# Side-chain replacements in a nanobody against a siderophore-binding lipoprotein

A surface that mixes exposed aromatic rings with charges of both signs poses a chemical problem: a binder must cover the rings without stranding polar groups away from water. The site examined here, on an iron-siderophore binding lipoprotein from Nonomuraea, is of this kind. The binder is a 112-residue nanobody (VHH). All structures and effects on binding below come from structure prediction, not from laboratory measurement.

Target sequence: MAQLDAARAAHPEFAGQTAVVVSWYKNAVAPFTTTDVRGRLVTGIGLKGQPEIDKIAGGSFYTVLSPERIDLIDVDRISVIADRADQSALKNVELFANLPAVKNGKVSYLLDSEGPAIGAAISQGTLLSLPYAIDELVKSVGQG

Starting nanobody: EVQLVESGGGLVQAGGSLRLSCVASGINVEDLPIAWYRQPPGNERDWVATIFLDDIDYADSVKGRFTVSRDNAKNTLYLQMNSLEPEDTATYYCWDRFLSIWGQGTLVTVSS

Predicted structure:
């Protein structure tokens, strides 16, 4: 709670901006809803979620998009959880590369199973990992 | 609610075999990248294998000895472990890569 309040106070520019966290693996993108732990961190630091993802997910914590529906993550800021090889593969996907957030440098790339595994910390959302995950997400998103 | 539940761990002598199960609920294992990890006592978690659709990738340390399979009707993944050695002693976890959900783990002890 106090950590989230501090992040919002330190980043008033996040207000009004949309963001999603996505996982990427082998040509599948999985954006997370605002009810998922990753989405709650995004809104907790003052960003807005993407309501179309919540709608498509139909009550689930995530949905899986085919590459041609990358338009659904056309938001102000994107955080990608993927290991190095998958991050490299995603950067070569033309529809992703053409997203405004990518062109504007508003994408953070977070590792999952490799170190430093910020993506895993955000995804676990445990009492031990949560303070670390909040700090690193704020640093990553704030760099853009 | 999404859960992954591992089972099948136990004590086995070197050279032996075990089959682990990972039963999923709240998701379909057929559509998601699900991995096996293991954590040796006092060490970090190590990746073992990942299955996604028709693709299965293995860590070099287990290739030829471990086999992942999936039973979509039972919503279950299996890890068949053959030619076990003491170095395979660990708690084995399944992990949903997209949701980043871990099971509780099942302990495998390989005795010499």
């Amino acid at each position: 709670m106090a950590q989230l309040d501090a992040a919002r106070a330190a980043h008033p520019e996040f207000a009004g901006q949309t963001a999603v966290v996505v996982s990427w693996y082998k040509n599948a993108v999985a954006p997370f809803t605002t009810t998922d732990v990753r989405g709650r961190l995004v809104t907790g630091i003052g960003l807005k979620g993407q309501p179309e993802i919540d709608k498509i997910a139909g009550g689930s914590f995530y949905t899986v998009l085919s590459p041609e529906r990358i338009d659904l993550i056309d938001v102000d800021r994107i955080s990608v959880i993927a290991d190095r090889a998958d991050q490299s593969a995603l950067k070569n996907v033309e529809l992703f590369a053409n997203l405004p957030a990518v062109k504007n440098g508003k994408v953070s790339y977070l590792l999952d199973s490799e170190g430093p595994a910020i993506g895993a910390a955000i995804s676990q959302g445990t009492l031990l990992s949560l303070p670390y995950a909040i700090d690193e997400l704020v640093k990553s998103v704030g760099q853009g | 609610e999404v859960q992954l539940v591992e089972s099948g761990g136990g004590l086995v002598q070197a050279g032996g075999s075990l089959r682990l199960s990972c039963v999923a609920s709240g998701i379909n294992v057929e559509d998601l990248p699900i991995a096996w990890y293991r954590q040796p006592p006092g060490n970090e978690r190590d990746w073992v294998a990942t299955i996604f659709l028709d693709d299965i990738d293995y860590a070099d340390s287990v290739k030829g000895r471990f086999t992942v399979s999936r039973d979509n009707a039972k919503n279950t993944l299996y890890l068949q472990m053959n030619s076990l050695e003491p170095e395979d002693t660990a708690t084995y976890y399944c992990w949903d890569r997209f949701l980043s959900i871990w099971g509780q783990g099942t302990l495998v002890t390989v005795s010499s």

Numbering runs sequentially along each chain and follows no antibody scheme. Target residues are labelled as such; all others belong to the binder.

In the starting complex, F98 of CDR3 lies against target S23, W24, Y25, A28, A30 and V64. P33 of CDR1, F52 of CDR2 and R97 of CDR3 also meet target Y25, while D55 and D57 pair with target K26. Each mutant is compared with the parent sequence, meaning the best design at that point.

## 1. F52G + F98Y + L99R

In a word, the prediction for F52G + F98Y + L99R is worse. In the parent sequence, F52 covers target Y25, K26 and A28, F98 lies on the target strands, and L99 touches target Y62. The mutant cannot be placed reliably. The deleted ring, the added hydroxyl or a new positive charge near target R38 could each contribute.

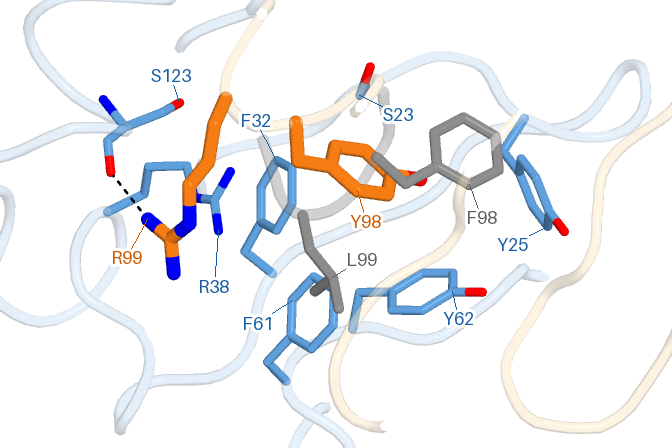
F98Y and L99R near target Y25, R38 and Y62, with old side chains in gray, new ones in orange and target residues in blue. The close-ups each come from a single predicted structure, whose polar contacts are dashed; the text follows the consensus of the predictions, so the two can differ.

## 2. F52V + S100D

Consider F52V + S100D, which leaves predicted binding about the same. Valine keeps the contacts with target Y25 and A28 but not target K26, and position 100 in CDR3 stays marginal, now grazing target Q124. D31 gains contact with target V64, while losses include the D55 salt bridge. A ring at position 52 seems dispensable here, although neither replacement is carried forward.

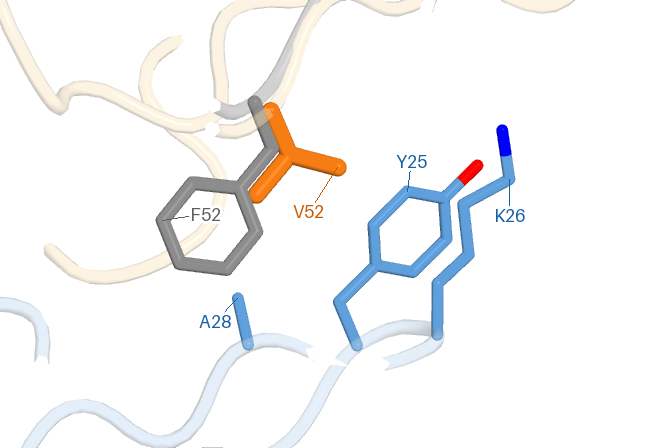
F52V beside target Y25, K26 and A28, with the old binder laid onto the new pose.

## 3. D57Y + F98I + L99V

For the modelled complex, D57Y + F98I + L99V is an affinity-reducing change. Tyrosine removes the charge that pairs D57 with target K26, and β-branched side chains replace the flat F98 ring and the neighbouring leucine. Poorer charge pairing and packing are plausible causes, but no dependable structure is available to distinguish them.

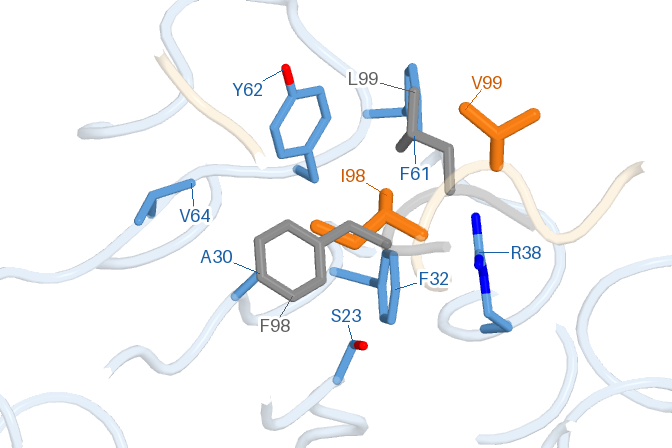
F98I and L99V with target S23, A30, R38, Y62 and V64.

## 4. F52P + L99D + S100M

F52P + L99D + S100M appears to impair predicted binding, and the mutant's position on the target is uncertain. Proline may distort CDR2 where F52 meets target Y25, aspartate puts a charge where leucine lies against target Y62, and methionine adds bulk where serine makes little contact. Their effects cannot be separated.

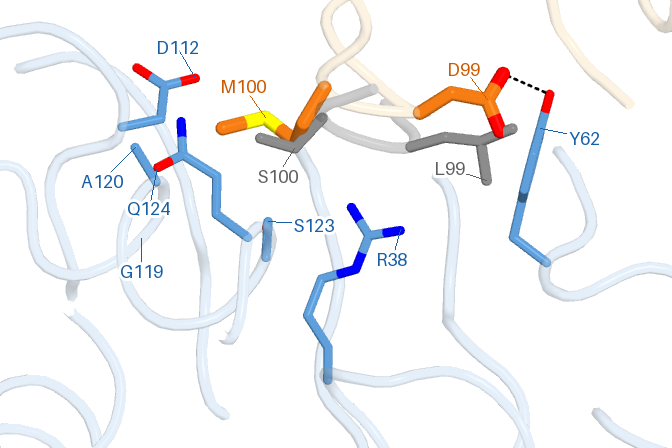
S100M and L99D near target R38, Y62, D112 and S123.

## 5. P33W

The computed reading on P33W is a probable loss in affinity. Proline rests against target Y25, whereas the tryptophan mutant has no well-defined binding mode. This single replacement suggests that the position lacks room for an indole, or that CDR1 benefits from proline's backbone restraint.

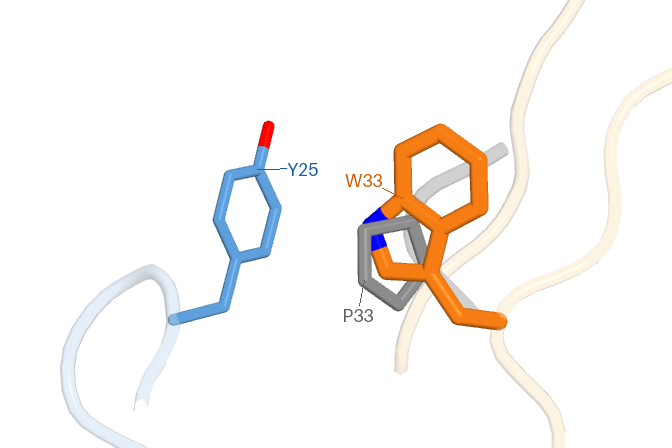
P33W next to target Y25.

## 6. F98E + S100Y

Summed up briefly, F98E + S100Y is predicted to be worse. Glutamate replaces the ring seated on target W24, Y25 and their neighbours, and tyrosine greatly enlarges a peripheral serine. No trustworthy pose results. Burying a carboxylate on this largely nonpolar patch should be costly, though crowding at position 100 may also matter.

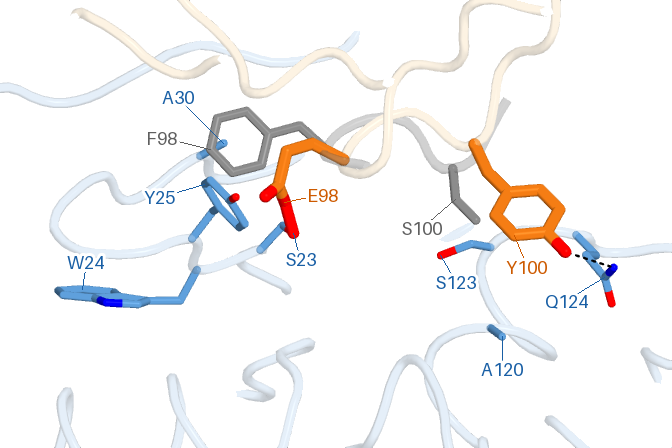
F98E and S100Y with target W24, Y25, A30, A120 and S123.

## 7. L32M

Turning to L32M, the replacement helps predicted binding. This CDR1 position touches target Y62 both before and after, while framework V2 and CDR3 L99 gain contact with target F61. The flexible, unbranched methionine may let the binder settle more closely around that aromatic target loop. The mutant becomes the parent sequence.

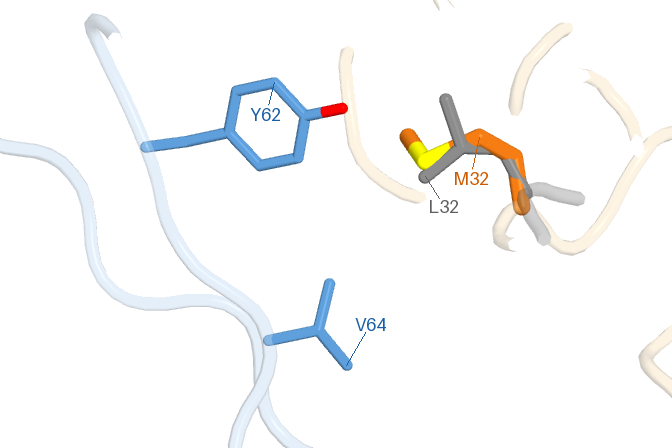
L32M beside target Y62 and V64.

## 8. D31N

In the computed complex, D31N is a strongly affinity-reducing change. The CDR1 aspartate has no persistent partner on the target, and asparagine only brushes target V64. Elsewhere, F98 exchanges a backbone hydrogen bond to target S23 for one to target R38 and leaves target A28, W95 leaves target D112, and F52 gains contacts. These mixed changes do not explain so large a loss; an indirect role for the charge is possible.

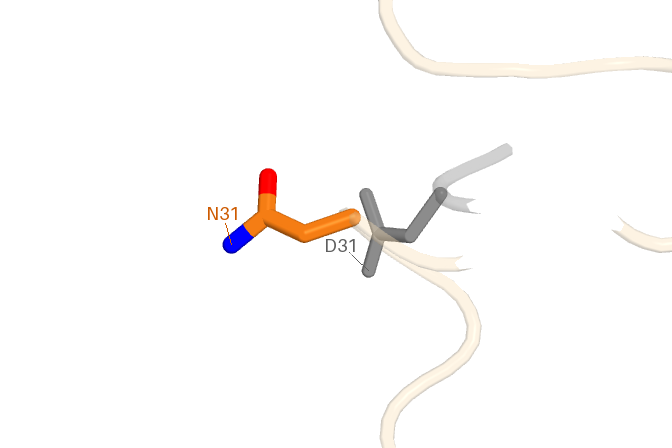
D31N, with no target residue close enough to be drawn.

## 9. R97M + S100A

R97M + S100A appears to impair modelled binding severely, leaving no reliable pose. In the parent sequence, R97 both lies along target Y25 and forms a salt bridge with target D83. Methionine cannot supply that charge, and alanine removes a hydroxyl at the fringe of target D112 and S123. Either loss of polarity could be responsible.

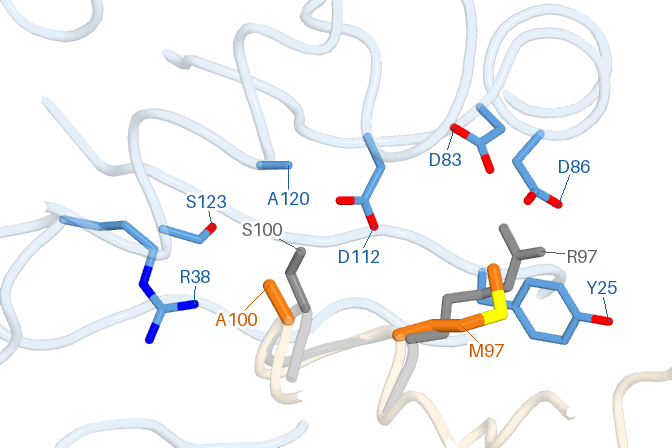
R97M and S100A near target Y25, D83, D86, D112 and S123.

## 10. R97Y + L99A + S100T

R97Y + L99A + S100T reads as a probable gain in predicted affinity. Tyrosine gives up the salt bridge but stays against target Y25. Alanine sheds the leucine contacts with target F32, F61 and Y62 while keeping the backbone hydrogen bond to target R38, and threonine hydrogen-bonds to target S123.

The binder also shifts. G26 forms a main-chain hydrogen bond with the backbone of target F61, and V2 and D96 engage target Y62, at the expense of contacts made by M32, T50 and D55. A smaller residue at position 99 may permit this seating, although no replacement is isolated. All three enter the parent sequence.

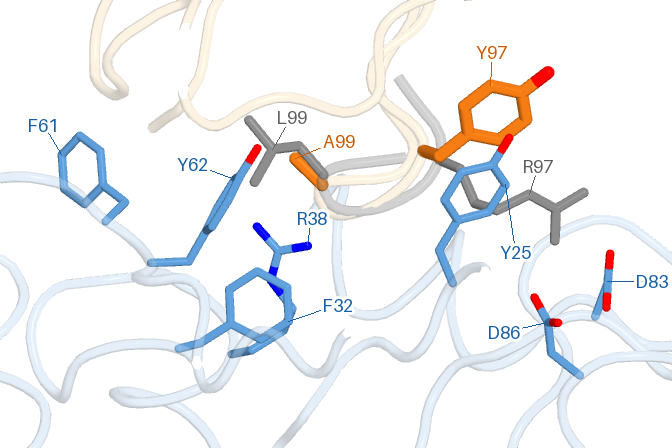
L99A and R97Y with target Y25, R38, F61, Y62 and D83.

## 11. A99L + T100N

In short, A99L + T100N is predicted to be far worse. Leucine regains target Y62, and asparagine trades the hydrogen bond to target S123 for one to target D112. The pose moves again, however: M32 and T50 recover their earlier contacts, while V2 and G26 lose their hold on the target F61–Y62 loop. This reversal is consistent with leucine obstructing the newer seating, despite favorable-looking local contacts.

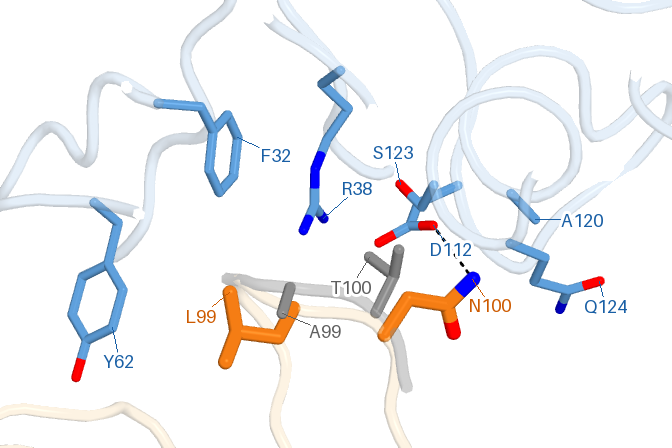
T100N and A99L near target R38, Y62, D112, A120 and S123.

## 12. Y97R + T100N

Next is Y97R + T100N, which helps computed binding. Arginine keeps the contact with target Y25 and adds a salt bridge to target D86. Asparagine hydrogen-bonds to target D112 and S113, with a backbone hydrogen bond to target S123, the partner of the former threonine. D57 also pairs with target K26, although F98 loses some contact.

Both replacements are carried forward. Because T100N also occurs in mutant 11, the loss there more plausibly reflects A99L, though position 97 differs as well.

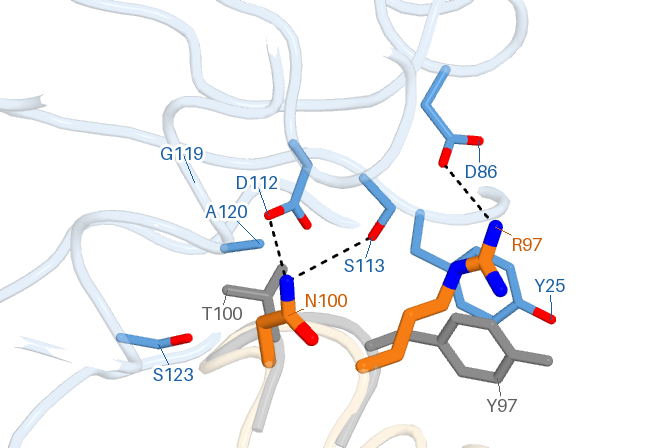
T100N and Y97R with target Y25, D86, D112, S113 and S123.

## 13. P33L

For the bound nanobody, P33L is predicted to be affinity-reducing. Leucine still touches target Y25, but F52 loses target Y25 and K26, and D31 leaves target V64. New contacts at R97 and F98 evidently do not compensate. As with tryptophan, a larger residue seems less suitable than proline, here perhaps by displacing F52.

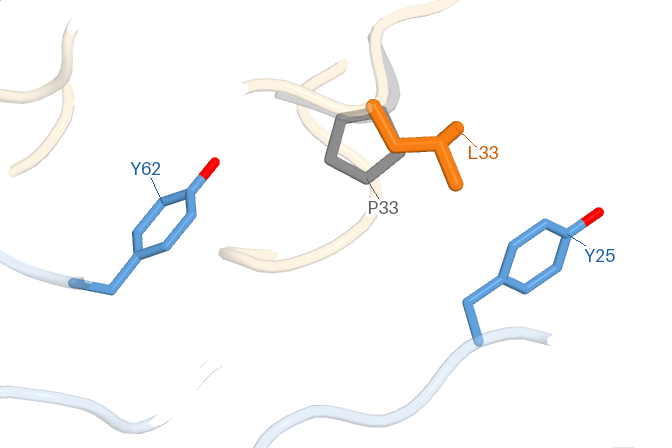
P33L beside target Y25 and Y62.

## 14. D55L

D55L appears to impair predicted binding greatly. The CDR2 aspartate only grazes target K26, whereas leucine packs against it. R97 gains salt bridges, but E1 loses its pairing with target R40, V2 leaves target Y62, and the G26 bond to target F61 breaks. A new contact at one edge may therefore cost more valuable ones elsewhere.

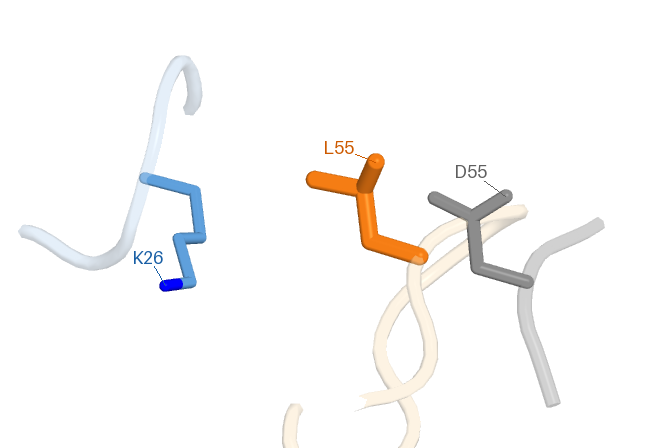
D55L next to target K26.

## 15. M32Y + R97I + F98W

The model's reading on M32Y + R97I + F98W is probably a large loss in affinity, with no credible placement of the binder. Isoleucine cannot pair with target D86 as R97 does, tryptophan may overfill the F98 site, and tyrosine enlarges a residue that only skims target Y62. Which matters most is unresolved.

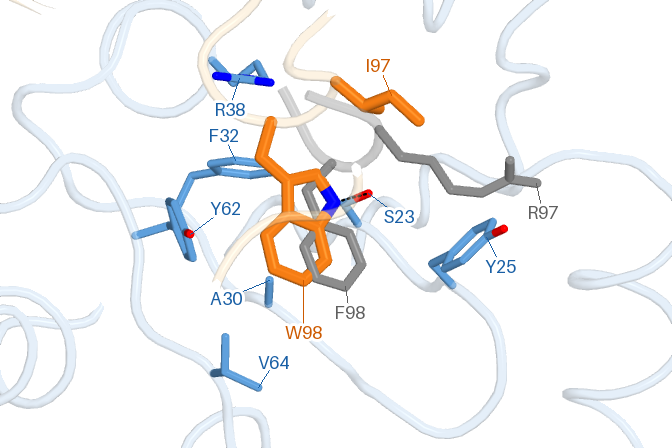
F98W and R97I with target S23, Y25, A30, Y62 and V64.

## 16. F52Y + D96E + A99Y

Put briefly, the computed outcome of F52Y + D96E + A99Y is far worse. Each side chain grows at an existing contact: F52 at target Y25 and its neighbours, D96 at target Y62, and A99 at target R38. The new geometry is undetermined. Tyrosine at position 99 would fit the crowding inferred earlier, but glutamate could also spoil the D96 hydrogen bond.

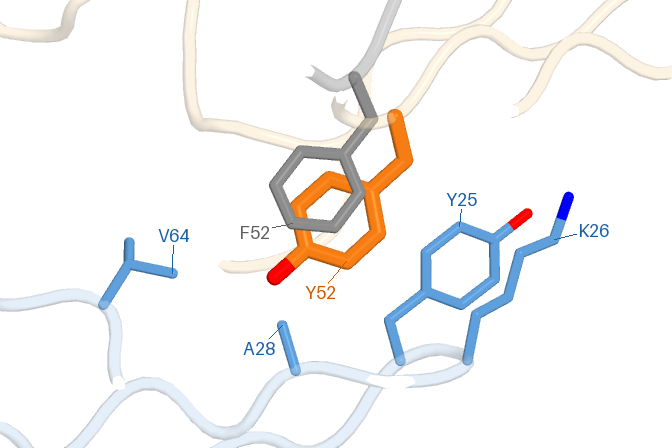
F52Y near target Y25, K26, A28 and V64.

## 17. N28I + R97Y + F98M

Consider N28I + R97Y + F98M, which sharply weakens predicted binding and yields no settled pose. N28 makes only slight contact with target S60, and R97Y removes the salt bridge to target D86. Since Y97 is accommodated in mutant 10, suspicion falls more on the loss of the F98 ring, without excluding the other replacements.

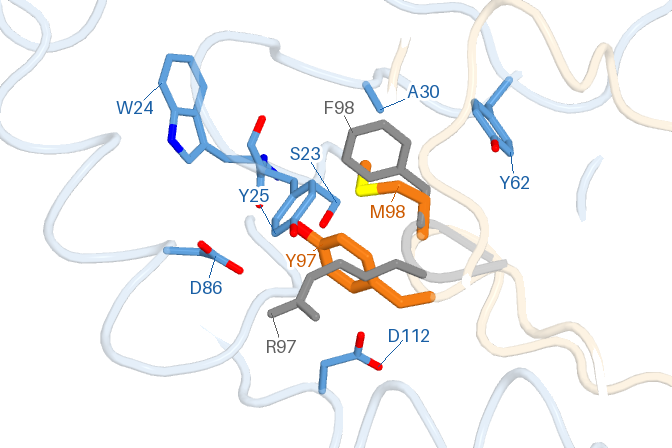
F98M and R97Y near target W24, Y25, Y62 and D86, with the mutant laid onto the earlier design's pose.

## 18. G26D + I27L + D57N

For the modelled complex, G26D + I27L + D57N is a strongly affinity-reducing change. In the parent sequence, G26 bonds to the backbone of target F61, I27 rests on target Y62, and D57 pairs with target K26. The mutant's contacts cannot be assigned reliably, but it may both reshape the start of CDR1 and weaken the attraction to the target lysine.

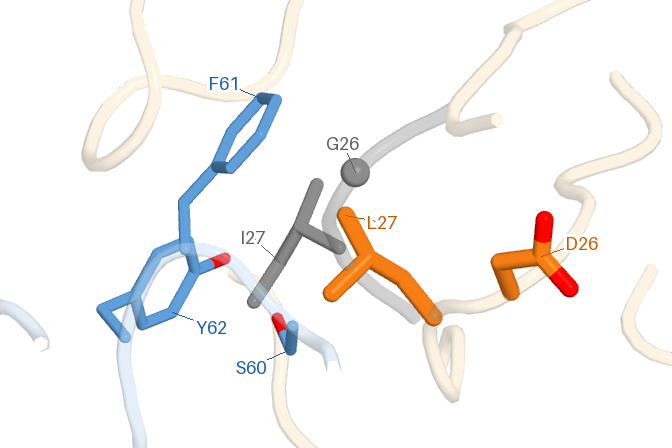
I27L and G26D beside target S60, F61 and Y62.

## The best design and what the target favors

The best design is mutant 12, which differs from the start by L32M + L99A + S100N, with R97 restored. It is predicted to bind far better than the starting nanobody, and its interface is modelled with confidence.

Final sequence: EVQLVESGGGLVQAGGSLRLSCVASGINVEDMPIAWYRQPPGNERDWVATIFLDDIDYADSVKGRFTVSRDNAKNTLYLQMNSLEPEDTATYYCWDRFANIWGQGTLVTVSS

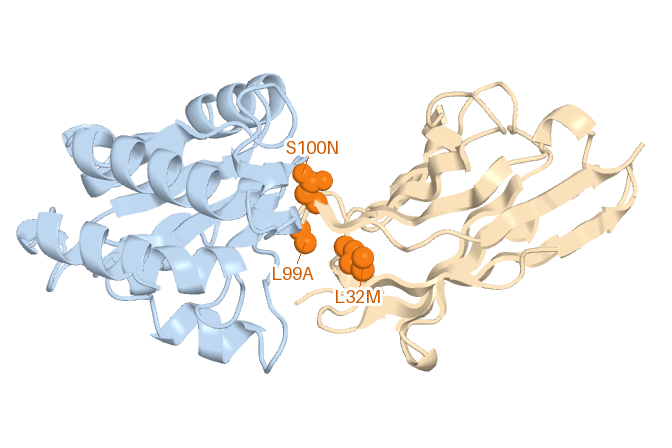
The whole final complex, with the target in pale blue, the binder in pale orange and side chains that differ from the start as orange spheres.

The predictions favor a closely fitted hydrophobic center around target Y25, formed by phenylalanine at 98, compact proline at 33 and a nonpolar side chain at 52. Every mutant that replaces F98 fares worse, although each carries other replacements too. At the target F61–Y62 loop, the preferred arrangement uses V2, the G26 backbone, I27 and D96, apparently helped by a small alanine at 99. Methionine is favored over leucine at 32.

Around this center, the predictions favor matched polar groups: arginine at 97 facing target D86, asparagine at 100 among target D112, S113 and S123, and acidic E1 and D57 facing target R40 and K26, respectively. They argue against bulk at 33 or 99 and, less directly, against charge at 98 or 99. They also favor keeping D31 and D55, where single replacements cause large predicted losses even though the aspartates replaced make little direct contact.